Scientist: The target is a Streptomyces acyl carrier protein, or possibly one domain of it, and the binder is a nanobody.

Target sequence: MSHDLVKDLVVRTAADVLGVRPEDVAQAGDLTEFSTYTSFRALDIVESLEQHLGVEVDAPDLIPHNLRRIDALCRMFRPRAESGPAQMPKEPHGV

Starting nanobody: QVQLVESGGGLVQPGRSLRLSCAASGYTGVIIVMAWYRQAPGKQRELVASIDIDGDTRYADSVKGRFTISRDNGKNTVYLQMNSLKPEDTAVYYCNVPMTKYWGQGTQVTVSS

This is the structural model for those sequences.
Amino acid sequence: MSHDLVKDLVVRTAADVLGVRPEDVAQAGDLTEFSTYTSFRALDIVESLEQHLGVEVDAPDLIPHNLRRIDALCRMFRPRAESGPAQMPKEPHGV
Amino acid sequence: QVQLVESGGGLVQPGRSLRLSCAASGYTGVIIVMAWYRQAPGKQRELVASIDIDGDTRYADSVKGRFTISRDNGKNTVYLQMNSLKPEDTAVYYCNVPMTKYWGQGTQVTVSS
């Protein structure tokens, strides 16, 4: 399991959203180390990963601990990537 | 289970103010981003304002300078102070945790003479 396509995607996606180098992201203990990190950009990272993997994360997982560490992002997405993409369109809510 | 409950809507004259509240429950931690959307009859739902856990905010251009979003992280509650209301602000206002399917039932804001 050392070849980790999920980790590669998470690192590259985070680097792209934060405007930093992938090797710096891979070495970071916490994404808040980068001055460009905000909670809004953390959600951009999650959204991009969902699009690439064709899956959706659970809303309760969208908390700071899970979004600012590469290992936590990997844990959040790895089970979904291994299970295959879920093809469930989001239902609009009105009323 | 997650619930979002909006309150504070009403009928007001142009130029007046309203303050909306949204309480979120069913989360075990502090929600990273909370947002207000609105939907006028016959229009698509649009983002009005959002606020993150650190207090950073984003606003639609149409409300900048008039609306202020704020939050109380201890209660997972978000507020929208709406000043200088215009008839164009008439809509159902919804709170939401962005990127989730959880929406409140909405609160009606009507700005009319």

What is the site like?

Colleague: It spans helices and loops, mainly from target Thr38 to Leu67, plus the end of the chain. Numbering is sequential along each chain, without an antibody scheme. All structures and outcomes here are computational predictions, not measurements. The starting nanobody has no reliable placement on the target.

Scientist: What does p.Met99Tyr do in the binder's CDR3 loop?

Colleague: It underperforms the start in silico. Neither version docks convincingly, so contacts cannot explain why. The start remains the current lead.

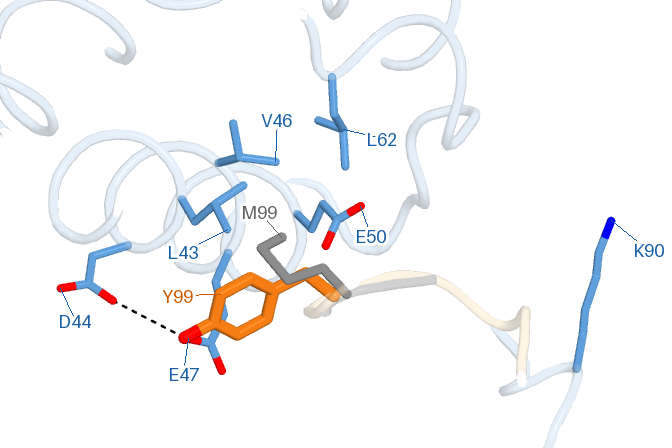
The p.Met99Tyr mutation, with the old side chain gray, the new one orange and target residues, including Leu43, Glu47 and Leu62, blue. The close-ups each come from a single predicted structure, whose polar contacts are dashed; only those that persist from model to model count as bonds in the text.

Scientist: And p.Asp52Gln, in CDR2?

Colleague: It is predicted to be harmful. Replacing the acid with a longer, neutral amide still leaves the placement uncertain, so the mutation is dropped.

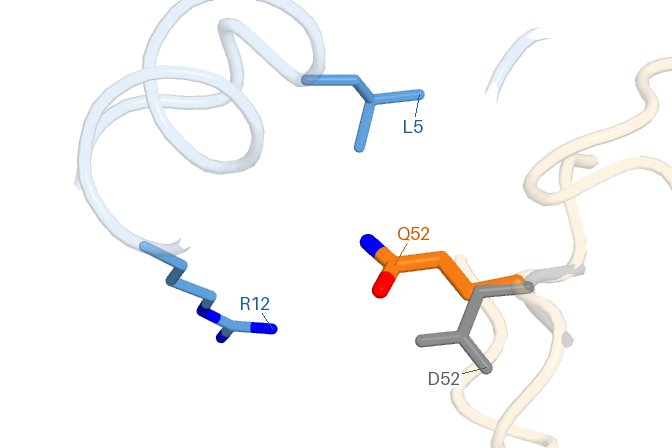
The p.Asp52Gln mutation with target Leu5 and Arg12, the old binder overlaid on the new pose.

Scientist: What about p.Asp52Met?

Colleague: It is predicted to be advantageous, and this variant becomes the current lead. A credible pose appears, with Met52 against target Ser39 and Phe40. A flexible, nonpolar side chain probably suits that aromatic surface better than an acid or amide.

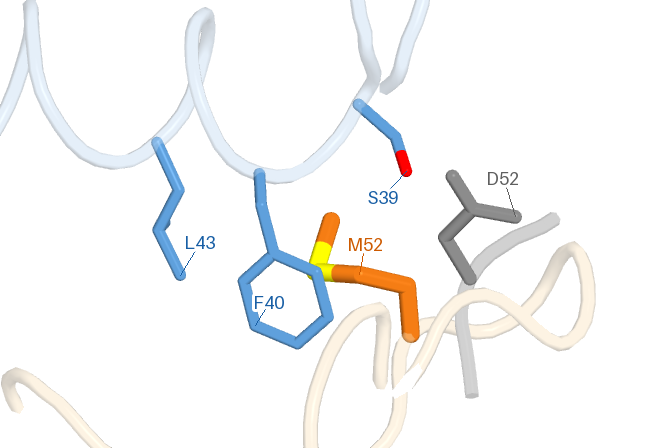
The p.Asp52Met mutation with target Ser39, Phe40 and Leu43.

Scientist: How do p.Ile32Leu in CDR1 and p.Asp56Leu in CDR2 fare together?

Colleague: They are predicted to be very damaging. In the current lead, Ile32 touches target Leu62, Ile63 and Leu67, and Asp56 rests on target Phe40. The variant has no dependable pose, and either mutation could be responsible.

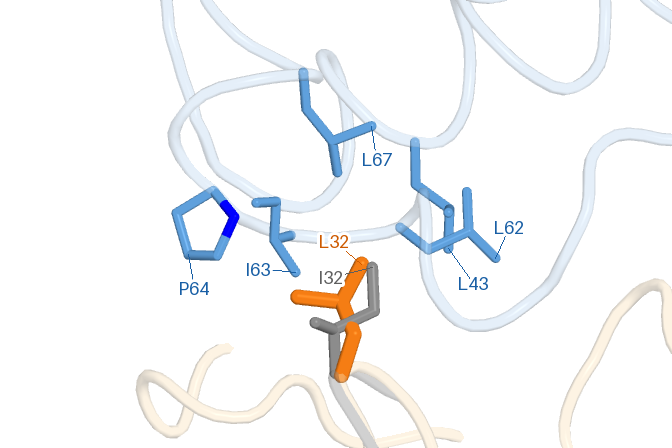
The p.Ile32Leu mutation overlaid on the earlier pose, with target Leu62, Ile63 and Leu67.

Scientist: And p.Pro98Lys, in CDR3?

Colleague: The predicted effect is negative. Pro98 has no consistent target contact here, yet docking becomes uncertain with lysine. Proline restricts the backbone, so it may help shape the loop.

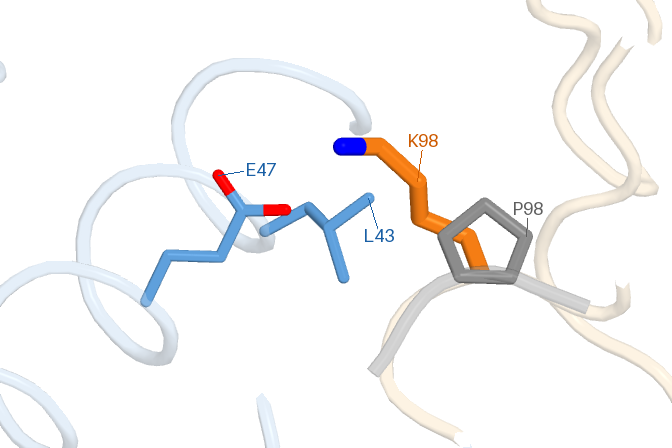
The p.Pro98Lys mutation overlaid on the earlier pose, with target Leu43 and Glu47.

Scientist: What happens with p.Met52Asn?

Colleague: It underperforms badly in silico. Methionine's packing against target Ser39 and Phe40 gives way to an unresolved pose. Asparagine is shorter and polar, which fits the idea that this patch favors nonpolar reach.

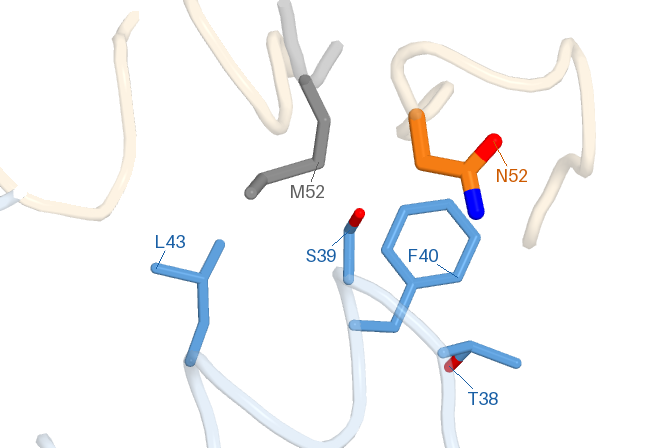
The p.Met52Asn mutation with target Thr38, Ser39, Phe40 and Leu43.

Scientist: What does p.Met99Tyr do on the current lead?

Colleague: It is predicted to be highly advantageous and is carried forward. Met99 touches target Leu43, Val46 and Glu47, whereas the tyrosine lies against Leu43, Leu62 and His93. Binder Met52 also gains target Leu43, while binder Tyr27 loses target Ala59. The same mutation underperforms on the starting design, so the broad ring seems useful only once Met52 establishes a pose.

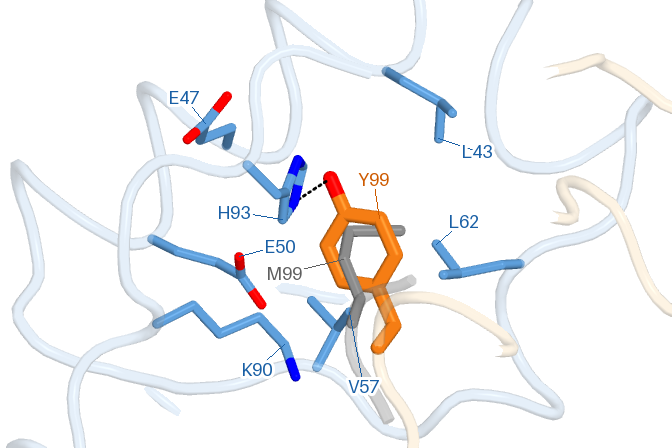
The p.Met99Tyr mutation with target Leu43, Leu62 and His93, the old binder overlaid on the new pose.

Scientist: What about combining p.Ile51Trp, p.Asp54Ala, p.Asp56Glu and p.Tyr99Trp?

Colleague: The predicted effect is strongly negative. Beforehand, Ile51 grazes target Phe40, Asp54 hydrogen-bonds to target Ser39, Asp56 leans on Phe40, and Tyr99 makes the contacts just described. Afterward, no placement is trustworthy. Two bulky tryptophans or the missing hydrogen bond could matter, but their effects cannot be separated.

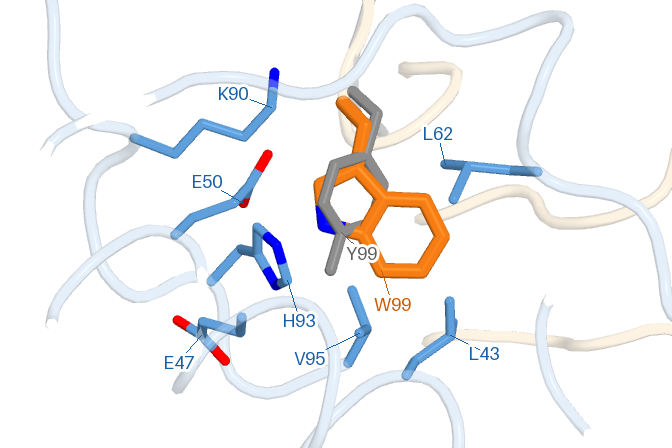
The p.Tyr99Trp mutation overlaid on the earlier pose, with target Leu43, Leu62 and His93.

Scientist: And p.Ile32Leu with p.Pro98Asp?

Colleague: That pair is predicted to be very harmful. In the current lead, Ile32 meets target Leu62, Ile63, Pro64 and Leu67, and Pro98 meets target Val95. The variant cannot be placed reliably. Leucine's different branching may fit that hydrophobic patch poorly, though both variants containing it carry another mutation.

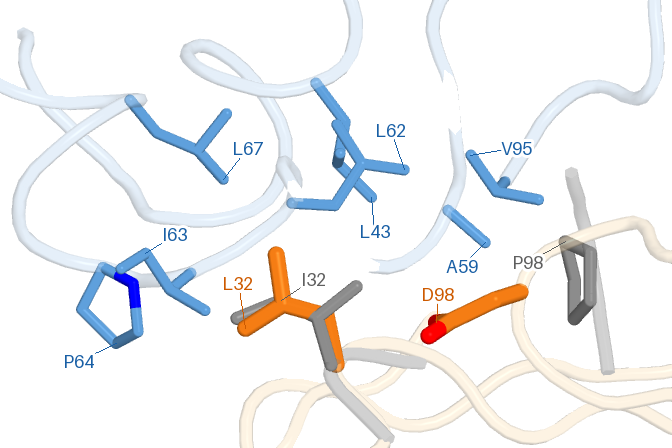
The p.Ile32Leu and p.Pro98Asp mutations overlaid on the earlier pose, with target Leu62, Ile63, Pro64, Leu67 and Val95.

Scientist: How about p.Gly29Trp with p.Tyr99Phe?

Colleague: This variant outperforms in silico and becomes the current lead. Gly29 in CDR1 has no stable contact, while tryptophan covers target Ala59 and Pro60, a nonpolar surface suited to a flat ring. Phe99 keeps target Leu43, Leu62 and His93, adds Val46, Glu47 and Glu50, and hydrogen-bonds to His93 through its own backbone. Binder Val30 and Ile32 lose target Ile63, and Ile32 also loses Pro64. The gains presumably outweigh those losses, but neither mutation can be credited alone.

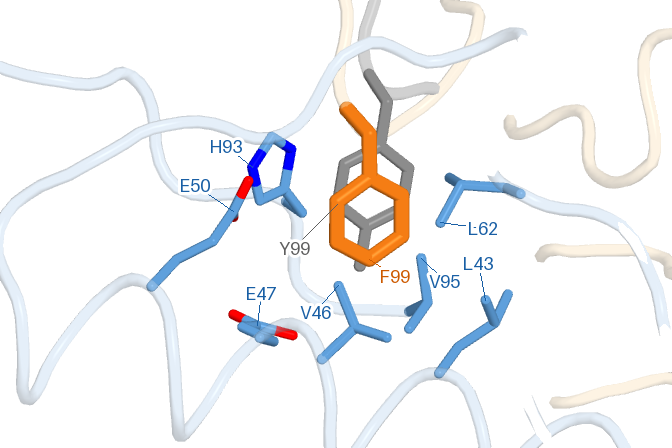
The p.Tyr99Phe mutation with target Leu43, Val46, Glu47, Glu50, Leu62 and His93.

Scientist: What does p.Met52Trp do?

Colleague: It is predicted to be severely damaging. Met52 fits against target Ser39, Phe40 and Leu43, and tryptophan leaves no convincing pose. Hydrophobicity alone seems insufficient, perhaps because a rigid double ring cannot fit where a slender chain does.

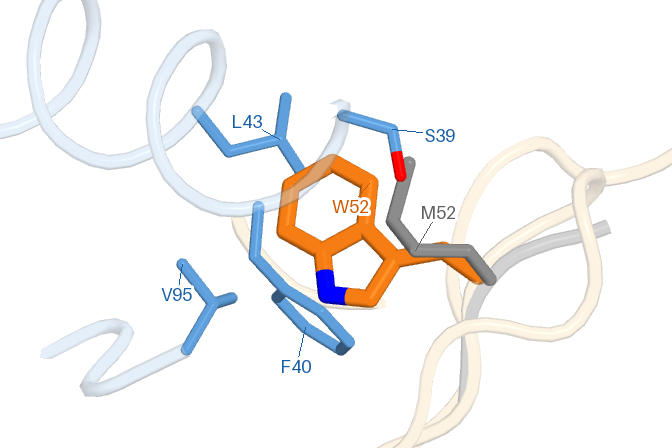
The p.Met52Trp mutation overlaid on the earlier pose, with target Ser39, Phe40 and Leu43.

Scientist: What about combining p.Ile53Leu, p.Asp56Glu, p.Phe99Tyr and p.Thr100Glu?

Colleague: The set is predicted to be helpful, and all four are kept. Leu53 reaches target Pro64, where isoleucine has no lasting contact. Binder Glu56 retains aspartate's contact with target Phe40 and adds hydrogen bonds to Thr38, Ser39 and the backbone of Ser39 and Phe40, plausibly thanks to its extra carbon of reach.

Tyr99, with its hydroxyl restored, hydrogen-bonds to target Glu50. It still touches Glu50, Leu62 and His93, but trades Leu43, Val46, Glu47 and the His93 hydrogen bond for packing against the target's Glu56, Val57 and Ala59. Thr100 only brushes target Ala59 and His93, and Glu100 makes no persistent contact. Elsewhere, binder Ile32, Val33 and Pro98 gain target Pro64, Phe40 and Leu62, respectively. The credit belongs to the group.

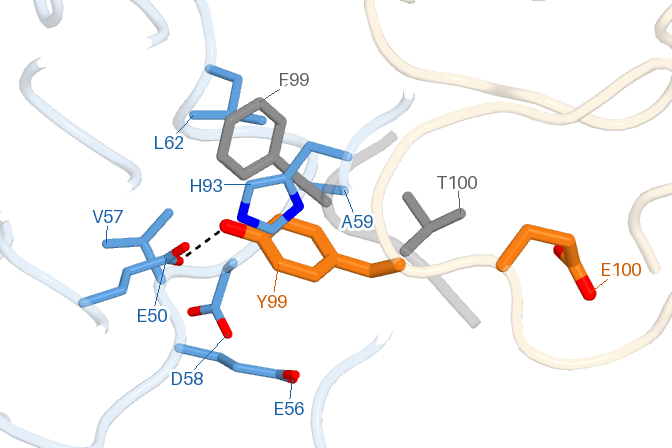
The p.Phe99Tyr and p.Thr100Glu mutations with target Glu50, Glu56, Val57, Ala59, Leu62 and His93.

Scientist: And p.Thr57Leu, in CDR2?

Colleague: It underperforms by a wide margin in silico. Both side chains merely skim target Phe40, so local contacts explain little. The cost may be indirect: binder Val33 and Pro98 exchange target Phe40 and Leu62 for Val95, and Tyr99 loses its hydrogen bond to target Glu50, although binder Tyr37 gains one to the target's His93 backbone.

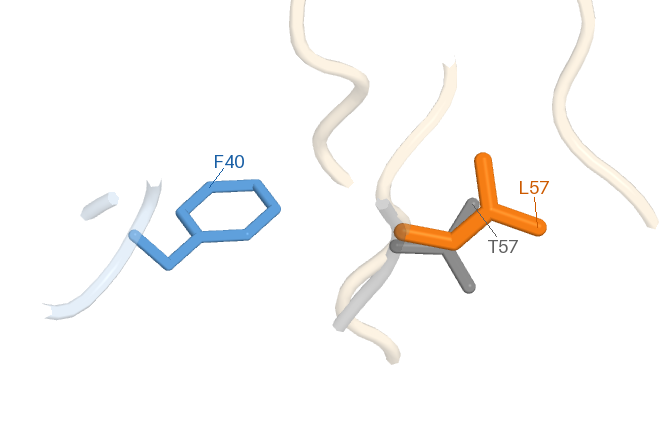
The p.Thr57Leu mutation with target Phe40.

Scientist: How do p.Ser50Phe and p.Met52Val fare together?

Colleague: Their predicted effect is strongly negative. Ser50 and Met52 both lie against target Phe40, with Met52 also touching Ser39 and Leu43, and the variant has no clear pose. Phenylalanine might crowd the patch, or valine might fall short of it.

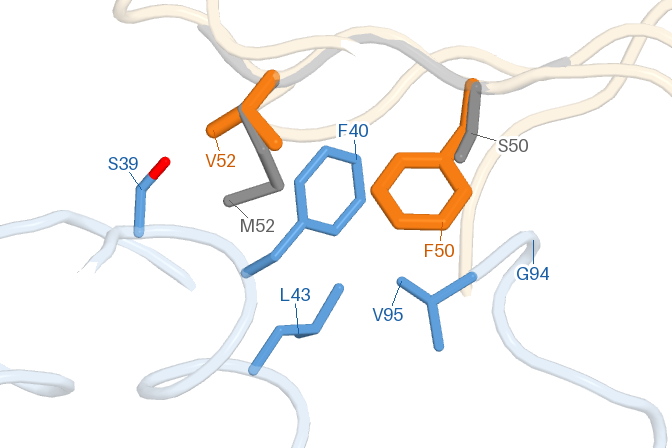
The p.Ser50Phe and p.Met52Val mutations overlaid on the earlier pose, with target Ser39, Phe40 and Leu43.

Scientist: What happens with p.Pro98Gln?

Colleague: It is predicted to be very harmful. Proline touches target Leu62, while glutamine touches both Ala59 and Leu62 and hydrogen-bonds to their backbones. However, the nanobody shifts. Its Tyr99 moves from target Glu50 to Glu47, its Val33 loses target Phe40, and its Ile32 gains target Leu43. The new local bonds apparently do not make up for that rearrangement.

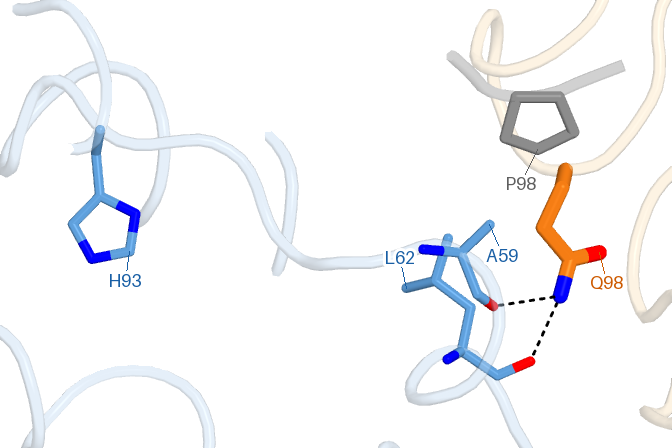
The p.Pro98Gln mutation with target Ala59, Leu62 and His93.

Scientist: And p.Glu56Ala in the binder?

Colleague: It is predicted to be highly damaging. Alanine still touches target Phe40, but cannot make glutamate's hydrogen bonds to Thr38, Ser39 and the Phe40 backbone, suggesting that those bonds matter greatly. Binder Trp29, Val33 and Pro98 also lose target Ala59, Phe40 and Leu62, respectively, while binder Tyr37, Ser50 and Pro98 gain contacts with the target's tail.

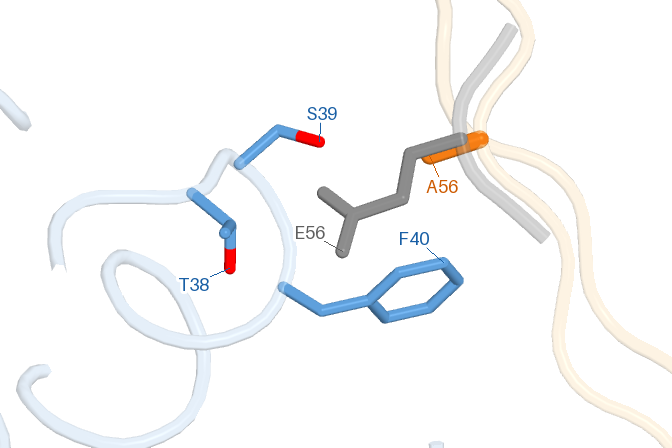
The p.Glu56Ala mutation with target Thr38, Ser39 and Phe40.

Scientist: What about p.Met52Leu with p.Tyr99His?

Colleague: This variant greatly underperforms in silico. It alters both the packing on target Ser39, Phe40 and Leu43 and the ring that bonds to target Glu50, and docking becomes unreliable. Leucine is branched and histidine is shorter than tyrosine, but which matters more is unknown.

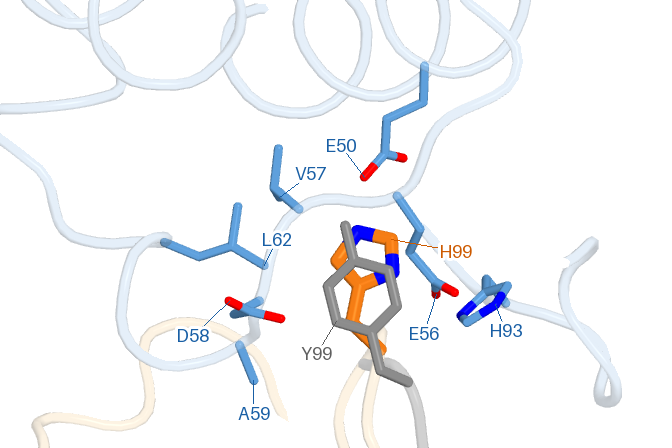
The p.Tyr99His mutation overlaid on the earlier pose, with target Glu50, Leu62 and His93.

Scientist: And p.Glu56Val with p.Pro98Asp?

Colleague: They are predicted to be severely harmful. Valine's side chain cannot hydrogen-bond to target Thr38 or Ser39, and aspartate puts a charge where proline meets target Leu62. No credible pose remains, and either change could account for that.

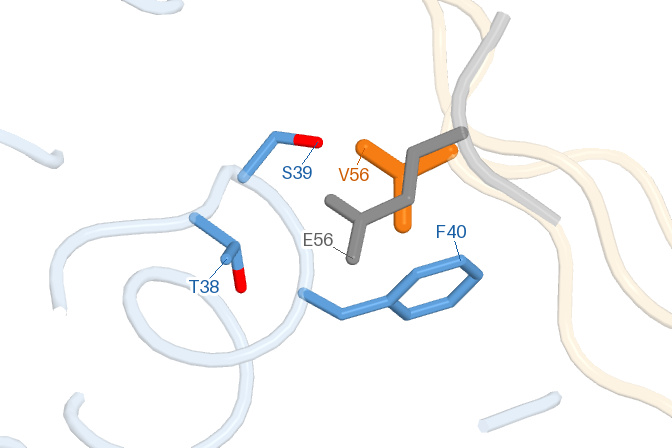
The p.Glu56Val mutation overlaid on the earlier pose, with target Thr38, Ser39 and Phe40.

Scientist: Which design is best overall?

Colleague: The one carrying p.Gly29Trp, p.Asp52Met, p.Ile53Leu, p.Asp56Glu, p.Met99Tyr and p.Thr100Glu. It far outperforms the start in silico and has a confidently predicted interface, though whether it really binds is unknown.

Final nanobody: QVQLVESGGGLVQPGRSLRLSCAASGYTWVIIVMAWYRQAPGKQRELVASIMLDGETRYADSVKGRFTISRDNGKNTVYLQMNSLKPEDTAVYYCNVPYEKYWGQGTQVTVSS

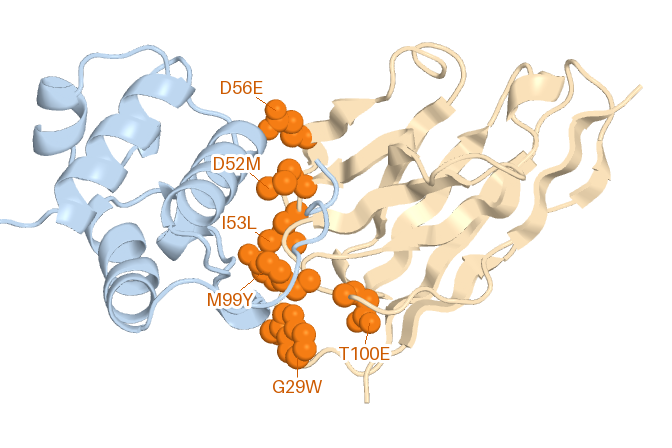
The whole final complex, with the target pale blue, the binder pale orange and side chains that differ from the start as orange spheres.

Scientist: So what does this target want from a binder?

Colleague: The predictions favor a CDR2 gathered around target Phe40, with slender, nonpolar methionine at binder position 52 and glutamate at 56 to hydrogen-bond around target Thr38 and Ser39. Binder Asp54 adds a hydrogen bond to Ser39, and binder Arg58 forms a salt bridge with target Asp44.

With Met52 present, they favor tyrosine or phenylalanine at 99, against target Leu62 and His93, with tyrosine also able to bond to Glu50. Binder Trp29, Ile32 and Leu53 cover nonpolar residues between target Ala59 and Pro64, though their individual contributions are not isolated.

They disfavor polar or very bulky residues at binder position 52, alanine at 56, leucine at 57 and every replacement tried for Pro98, even one that adds hydrogen bonds.